An arginine on a strand of the target, with a tryptophan on a helix close by, is the landmark of this binding site. The target is an ATP-binding protein from Streptomonospora, or possibly one domain of it, and the binder is an 88-residue minibinder. All structures and binding effects described here are computed, not measured.

Target sequence: MTTPPVLVTSRVFYAHPASVADARHWMVASLNTAGIAVPEERRAAAVLLCSEATTNAVLHTTDTTWFRVFLHAYPGRIAVQVEDTGGPTRPTLMTAAPTDEHGRGLGLIDHLADEWGPRPTGPGIYYVITWSTQEVYA

Starting binder: DEYKRRVEAKDEDGKRYIVELEIYENDDGNPRIKIEVYLKDPDDPGIYYHVDSVIINRESFDKNEIRRIVRNVLKQYGLEDILDELLQ

Modelled complex:
Amino acid sequence: MTTPPVLVTSRVFYAHPASVADARHWMVASLNTAGIAVPEERRAAAVLLCSEATTNAVLHTTDTTWFRVFLHAYPGRIAVQVEDTGGPTRPTLMTAAPTDEHGRGLGLIDHLADEWGPRPTGPGIYYVITWSTQEVYA
Amino acid sequence: DEYKRRVEAKDEDGKRYIVELEIYENDDGNPRIKIEVYLKDPDDPGIYYHVDSVIINRESFDKNEIRRIVRNVLKQYGLEDILDELLQ
């Protein structure tokens, strides 16, 4: 049984260090626009991990200069995917060895995410942040 | 039961966009707002890039909430001036 999401959004960013902050601001703005109550510590974690995941995408882009962020929000759950495409039309396969330069930036995601890994549908990574909905109105 | 609107817009830098707004009920009867933003290729009039997609699902929307949602998406592209045209 699948619970439908409250928000489904995605946005393409130029793969440049400045776009990491843009992705954070876009994520916060999107959650606020959808009116999703997220406990502050869970929101801060989701935003911090957005910075880590999009920084990783910037480091992996070699041909074209785009990455895409998908944000799916549910009651009690945020799922984020960062597509490492090299451009809007071509996904780039992401395979990371734990010891290479690209893998080293993922330690924070491993620490703070409730779930993370490679995207099942293409190149890039995903992470999940969860919380209890019993505390949504406090 | 469906509201659909498509508006061409230009930002202050001259970039051309197509914004599509759809408000409809999904299969379980709950309303959805869907906003798609396309950037037109400056050199080829038949080519568009899909740069933003937003779908919001609720048990209900009032008109002020719909307007706020659409305004917030348009603001990210500097296109707030087409808000009234989208929501006619």

In the starting model, the binder's fourth strand pairs through backbone hydrogen bonds with the target strand running from Val6 to Val12. The binder's first helix lies against the target helix that carries Trp26 and Thr33. Each mutant makes one substitution in the binder and is compared with the parent, the best design so far.

## Mutant 1: position 72

What happens when Asn72, on the binder's first helix, is changed to Phe?

Prediction: Computed binding goes down sharply, and the parent stays. Asn72 hydrogen-bonds to the target's Thr33 and packs against it. Phe cannot make that bond, but the mutant has no reliable modelled pose, so the cause is uncertain.

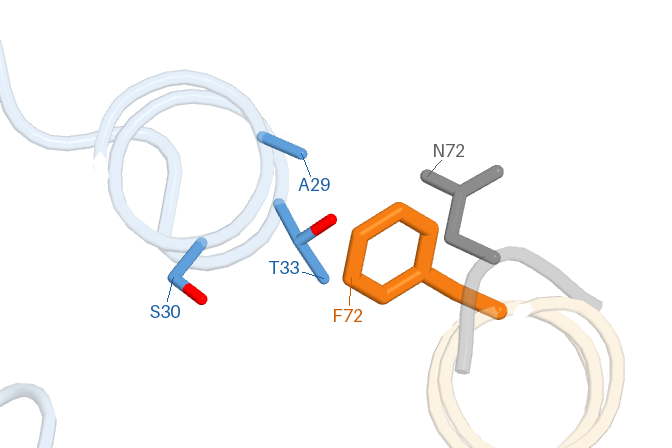
Asn72 to Phe near Ala29, Ser30 and Thr33, with the old side chain gray, the new one orange and target residues blue. Here and below, any dashes link polar atoms that lie close in one sampled model; some don't hold up in repeat predictions, and the text doesn't count them.

## Mutant 2: position 51

How does Val51 to Met, on the pairing strand, affect the design?

Prediction: Computed binding barely moves, so Val stays. Both residues make a backbone hydrogen bond with the target's Val12, a contact that does not involve their side chains.

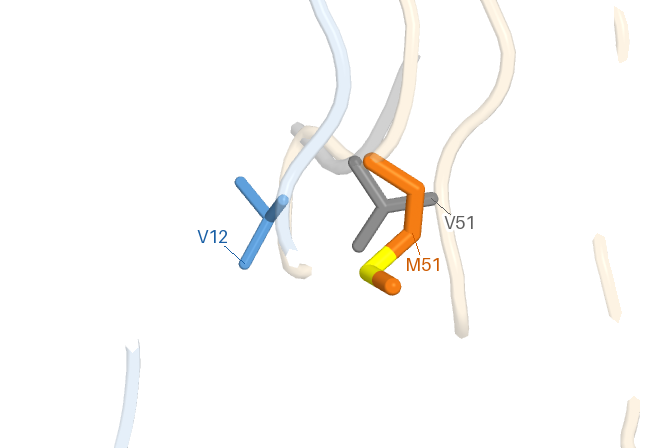
Val51 to Met beside the target's Val12.

## Mutant 3: position 76

What follows from Gln76 to Asn on the binder's helix?

Prediction: Computed binding goes down, and the substitution is dropped. Gln76 hydrogen-bonds to the target's Arg11. Asn offers the same amide on a shorter arm, but this mutant cannot be placed with confidence, leaving the loss unexplained.

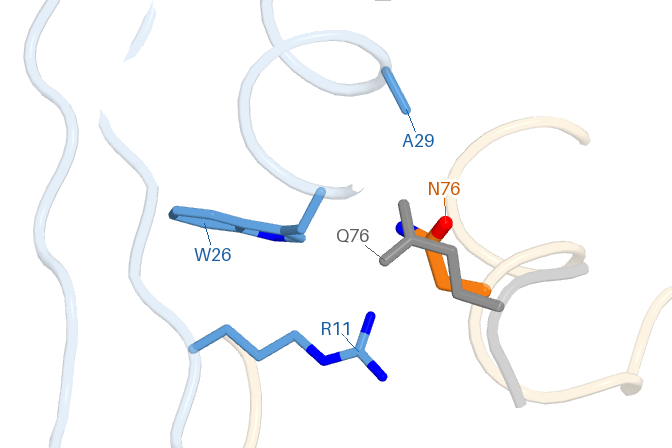
Gln76 to Asn with the target's Arg11, Trp26 and Ala29.

## Mutant 4: position 56

What does Ile56 to Pro do within the pairing strand?

Prediction: Computed binding goes far down, so Ile remains. It packs against the target's Leu7 and Ala34, linking strand and helix, whereas the mutant finds no convincing pose. Proline has a constrained backbone with no amide hydrogen, and probably distorts the strand as well as giving up that packing.

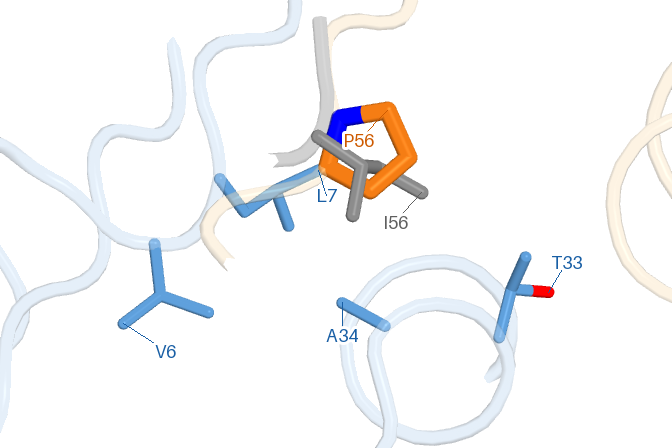
Ile56 to Pro, laid onto the parent's pose, with the target's Val6, Leu7, Thr33 and Ala34.

## Mutant 5: position 52

On the same strand, what is the effect of Asp52 to Met?

Prediction: Computed binding goes up by a large margin, and this mutant becomes the parent. Asp52 only grazes the target's Thr9, Ser10 and Arg11, while Met packs against Arg11. Arginine has a hydrocarbon stem below its charged tip, and a flexible nonpolar neighbour plausibly suits it better than an acid that forms no salt bridge. The gain comes even though the binder's Asn72 loses its hydrogen bond to Thr33.

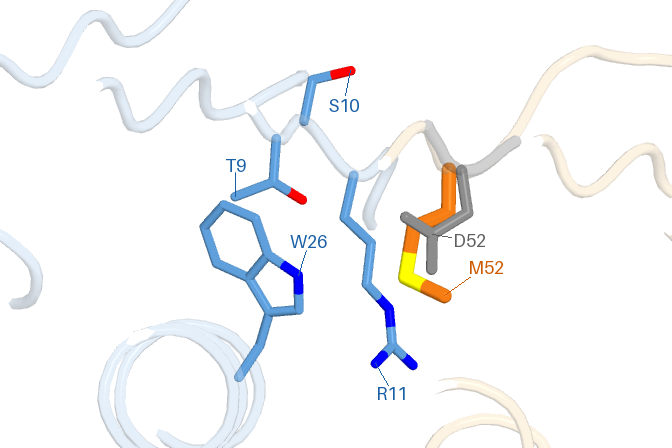
Asp52 to Met with the target's Thr9, Ser10, Arg11 and Trp26.

## Mutant 6: position 54

Two residues along, how does Val54 to Ala fare?

Prediction: There is a large drop in computed binding, and Val is kept. Either residue only brushes the target's Leu7, Val8 and Thr9. The binder's Gln76 even gains a hydrogen bond to Trp26 and packing on Ala29, so the contacts do not explain the drop. Ala may leave a gap, and it generally favors strands less than Val does.

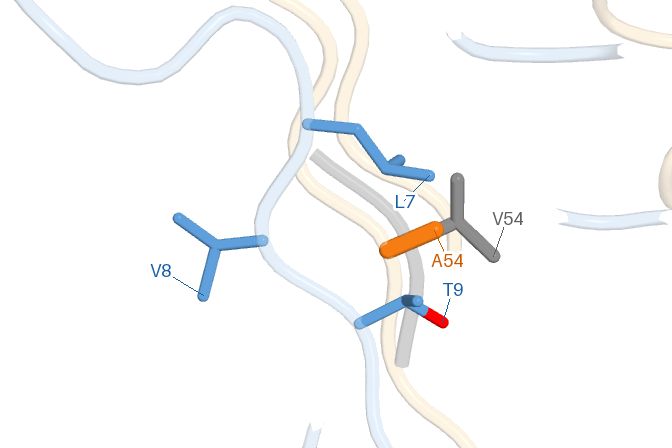
Val54 to Ala beside the target's Leu7, Val8 and Thr9.

## Mutant 7: position 76

What comes of Gln76 to Trp on the binder's helix?

Prediction: Computed binding goes down steeply, leaving the parent in place. In this parent, Gln76 makes only glancing contact with the target's Arg11, Trp26, Ala29 and Ser30. The bulky indole may not fit among them, although the mutant has no dependable pose to confirm it.

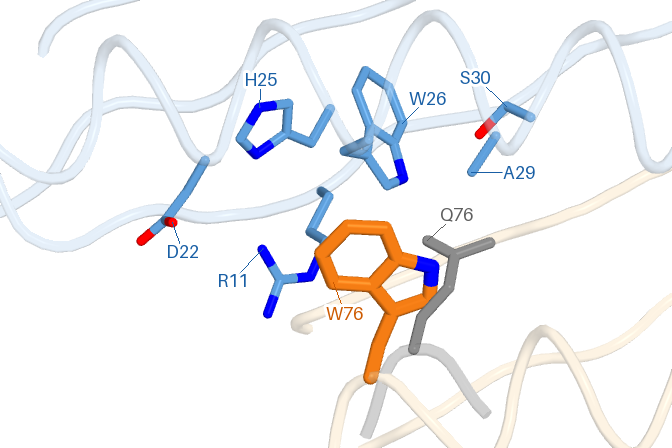
Gln76 to Trp with the target's Arg11, Asp22, His25, Trp26, Ala29 and Ser30.

## Mutant 8: position 72

With Met52 present, what does Asn72 to Phe do?

Prediction: Computed binding goes up, and Phe72 is carried forward. Asn72 now merely packs on the target's Thr33, while the ring covers Ala29, Ser30 and Thr33, small residues on one helix face. Mutant 1 lacked Met52 and had the opposite outcome. Perhaps Met52 steadies the complex, or the exchange costs less once the Asn hydrogen bond is already gone.

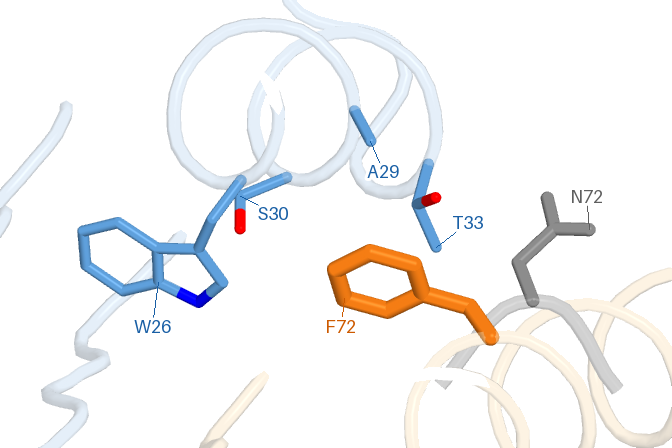
Asn72 to Phe with the target's Trp26, Ala29, Ser30 and Thr33.

## Mutant 9: position 15

How does the design respond to Lys15 to Ser on its second strand?

Prediction: Computed binding holds level, and Lys stays. Neither residue keeps a steady contact with the target, which probably explains the indifference.

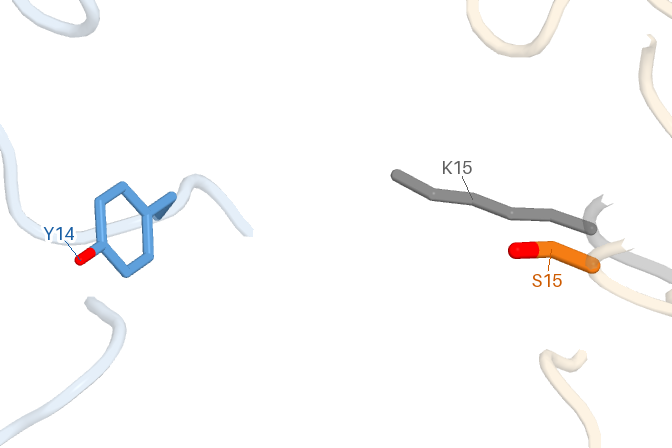
Lys15 to Ser with the target's Tyr14.

## Mutant 10: position 53

What is the result of Ser53 to Asp on the pairing strand?

Prediction: Computed binding is about the same, so Ser is retained. Asp keeps the backbone hydrogen bonds to the target's Thr9 and Ser10. It adds bonds to both the backbone and side chain of Ser10, plus a salt bridge with the target's Arg68. The cost of stripping water from a charged group may cancel these additions.

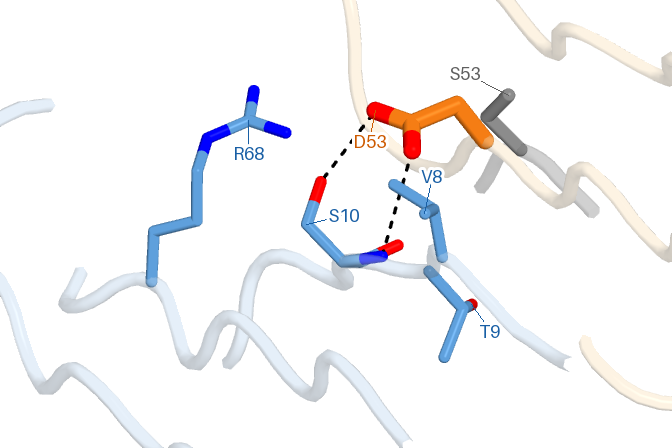
Ser53 to Asp with the target's Val8, Thr9, Ser10 and Arg68.

## Mutant 11: position 76

What does Gln76 to Asn do in a parent carrying Met52 and Phe72?

Prediction: Computed binding shows no real change, and Gln stays. Both amides hydrogen-bond to the target's Arg11, and Asn also packs against it. The shorter arm can evidently reach, so the loss in mutant 3 seems to depend on its parent.

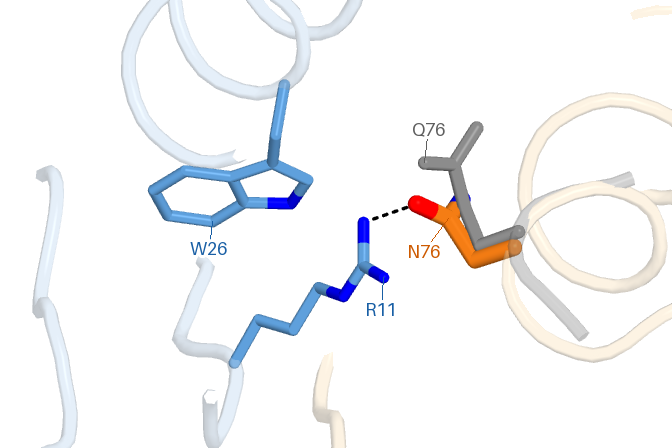
Gln76 to Asn with the target's Arg11 and Trp26.

## Mutant 12: position 54

How does Val54 to Ala fare alongside Phe72?

Prediction: Once more computed binding goes down heavily, and Val remains. Contact with the target's Leu7, Val8 and Thr9 is faint for both residues, but the binder's Ile69 loses its packing on Thr33. Side-chain volume at 54 may help support the surrounding interface.

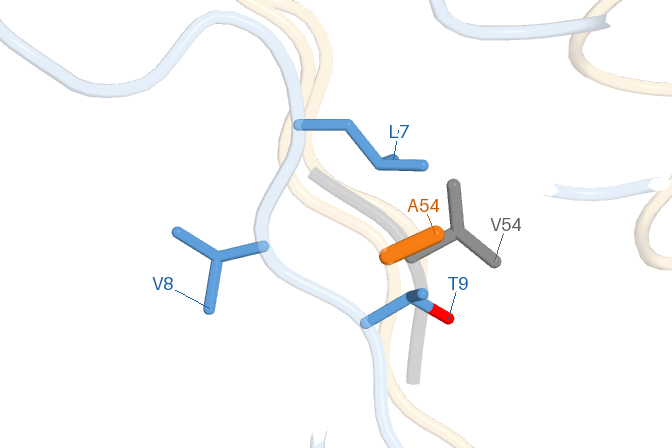
Val54 to Ala with the target's Leu7, Val8 and Thr9.

## Mutant 13: position 72

Back on the binder's helix, what follows from Phe72 to Val?

Prediction: Computed binding goes down, so Phe is kept. Where the ring packs on the target's Ala29, Ser30 and Thr33, Val only skims Ala29 and Thr33. It appears too short to cover this patch, and new packing and a backbone hydrogen bond between the binder's Gln76 and Arg11 do not compensate.

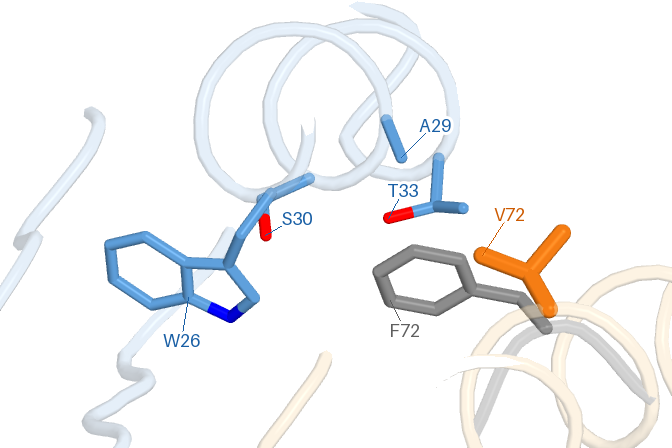
Phe72 to Val with the target's Trp26, Ala29, Ser30 and Thr33.

## Mutant 14: position 72

And what of Phe72 to Tyr?

Prediction: With Tyr, computed binding goes down, and the parent stands. Tyr packs on the same three target residues and adds a hydrogen bond to Ser30, so the contacts alone do not account for the loss. Partly burying the hydroxyl may cost more than its bond returns.

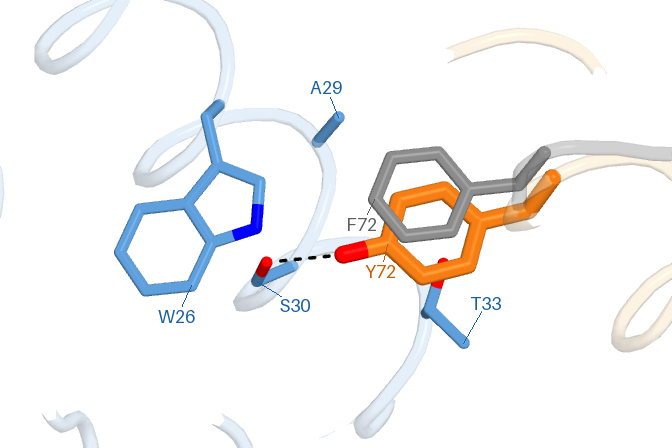
Phe72 to Tyr with the target's Trp26, Ala29, Ser30 and Thr33.

## Mutant 15: position 55

What happens with Ile55 to Leu on the pairing strand?

Prediction: Computed binding is essentially unchanged, and Ile stays. As at position 51, the contact is made by the main chain: either residue hydrogen-bonds to the backbone of the target's Val8.

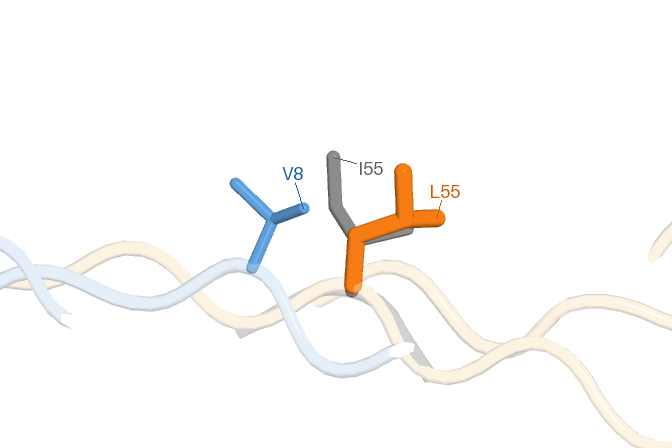
Ile55 to Leu beside the target's Val8.

## Mutant 16: position 54

Next door, what does Val54 to Met do?

Prediction: Computed binding goes up, making this the new parent. Val hardly reaches the target, but Met packs on Leu7 and Thr9 of its strand and Ser30 of its helix. The longer side chain seems to fill the space between them, which also fits both losses with Ala.

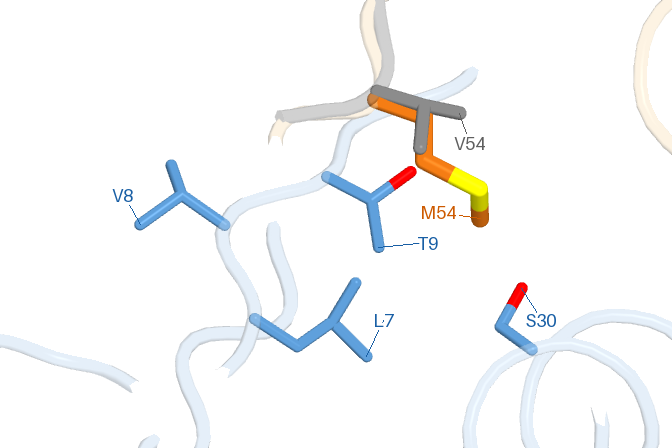
Val54 to Met with the target's Leu7, Val8, Thr9 and Ser30.

## Mutant 17: position 76

With Met54 added, how does Gln76 to Asn compare?

Prediction: Computed binding stays about level, and Gln is retained. Asn again preserves the hydrogen bond to the target's Arg11 and adds packing there, without a clear benefit.

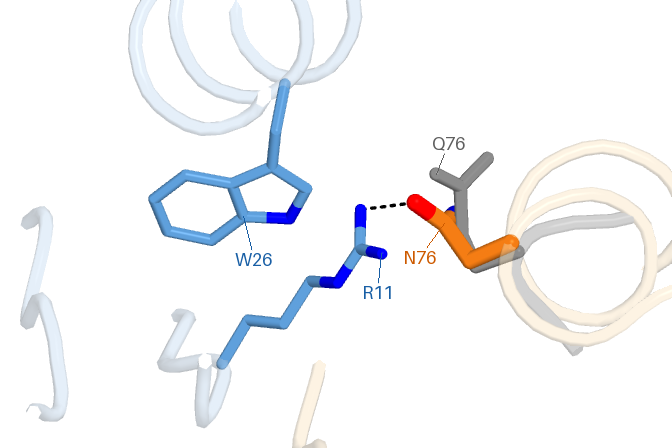
Gln76 to Asn beside the target's Arg11 and Trp26.

## Mutant 18: position 68

What is the effect of Arg68 to Leu on the binder's helix?

Prediction: Computed binding goes down a long way, so Arg stays. The binder's Arg68 hydrogen-bonds to the backbone of the target's Thr33, while Leu makes no lasting contact. Carbonyls near the end of a helix often lack partners, and a long, positively charged donor probably suits this one.

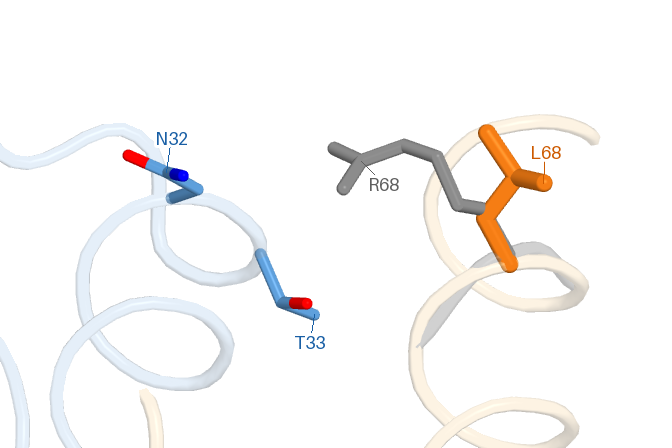
The binder's Arg68 to Leu with the target's Asn32 and Thr33.

## Mutant 19: position 28

In a binder loop, what does Asp28 to Glu change?

Prediction: Computed binding is much as before, and Asp is kept. Asp barely reaches the target's Pro4 and Glu has no stable contact, so little seems to be at stake here.

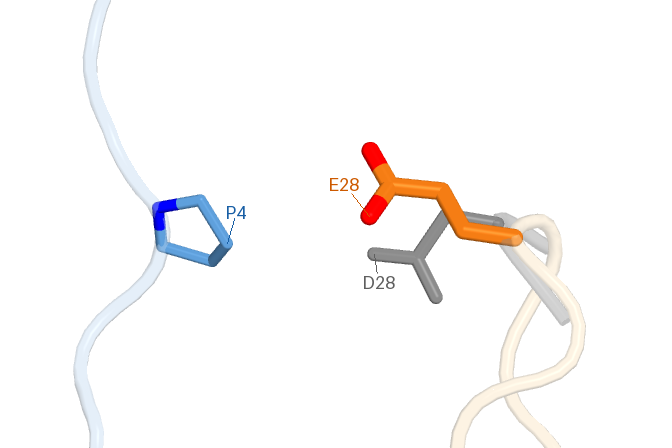
Asp28 to Glu with the target's Pro4.

## What the target favors

The best design is mutant 16, which combines Asp52 to Met, Asn72 to Phe and Val54 to Met. Its computed binding is far above that of the starting binder, and its interface is modelled with confidence.

Final binder: DEYKRRVEAKDEDGKRYIVELEIYENDDGNPRIKIEVYLKDPDDPGIYYHVMSMIINRESFDKNEIRRIVRFVLKQYGLEDILDELLQ

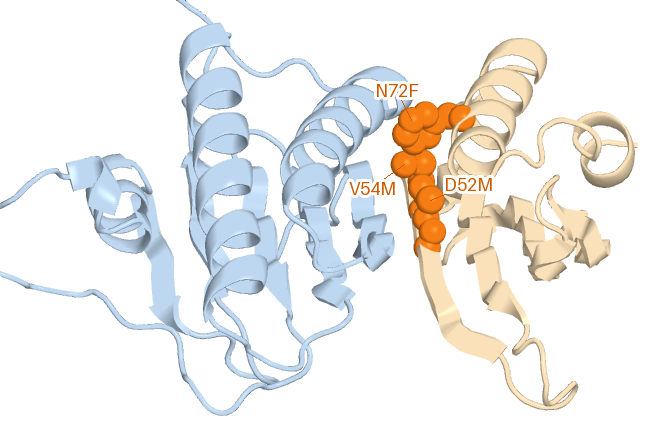
The final complex, with the target pale blue, the binder pale orange and side chains that differ from the start shown as orange spheres.

The predictions favor a binder strand that pairs with the target's Val6, Val8, Ser10 and Val12 through the backbones of positions 57, 55, 53 and 51. The substitutions tried at 51, 53 and 55 make little difference. The intervening positions are best served by sizeable nonpolar side chains: Met52 against the target's Arg11, Met54 across Leu7, Thr9 and Ser30, and Ile56 against Leu7 and Ala34.

On the binder's helix, the predictions favor Phe72 over the target's Ala29, Ser30 and Thr33, given Met52, with Ile69 also packing on Thr33. The binder's Arg68 supplies a hydrogen bond to the backbone of Thr33, and in the later parents either Gln or Asn at 76 can bond to Arg11.

They argue against Pro at 56, Ala at 54, Leu at 68, Trp at 76, and Val or Tyr in place of Phe72. Added polar contacts at 53 and 72 bring no predicted gain, while every predicted improvement comes with more nonpolar packing against the target.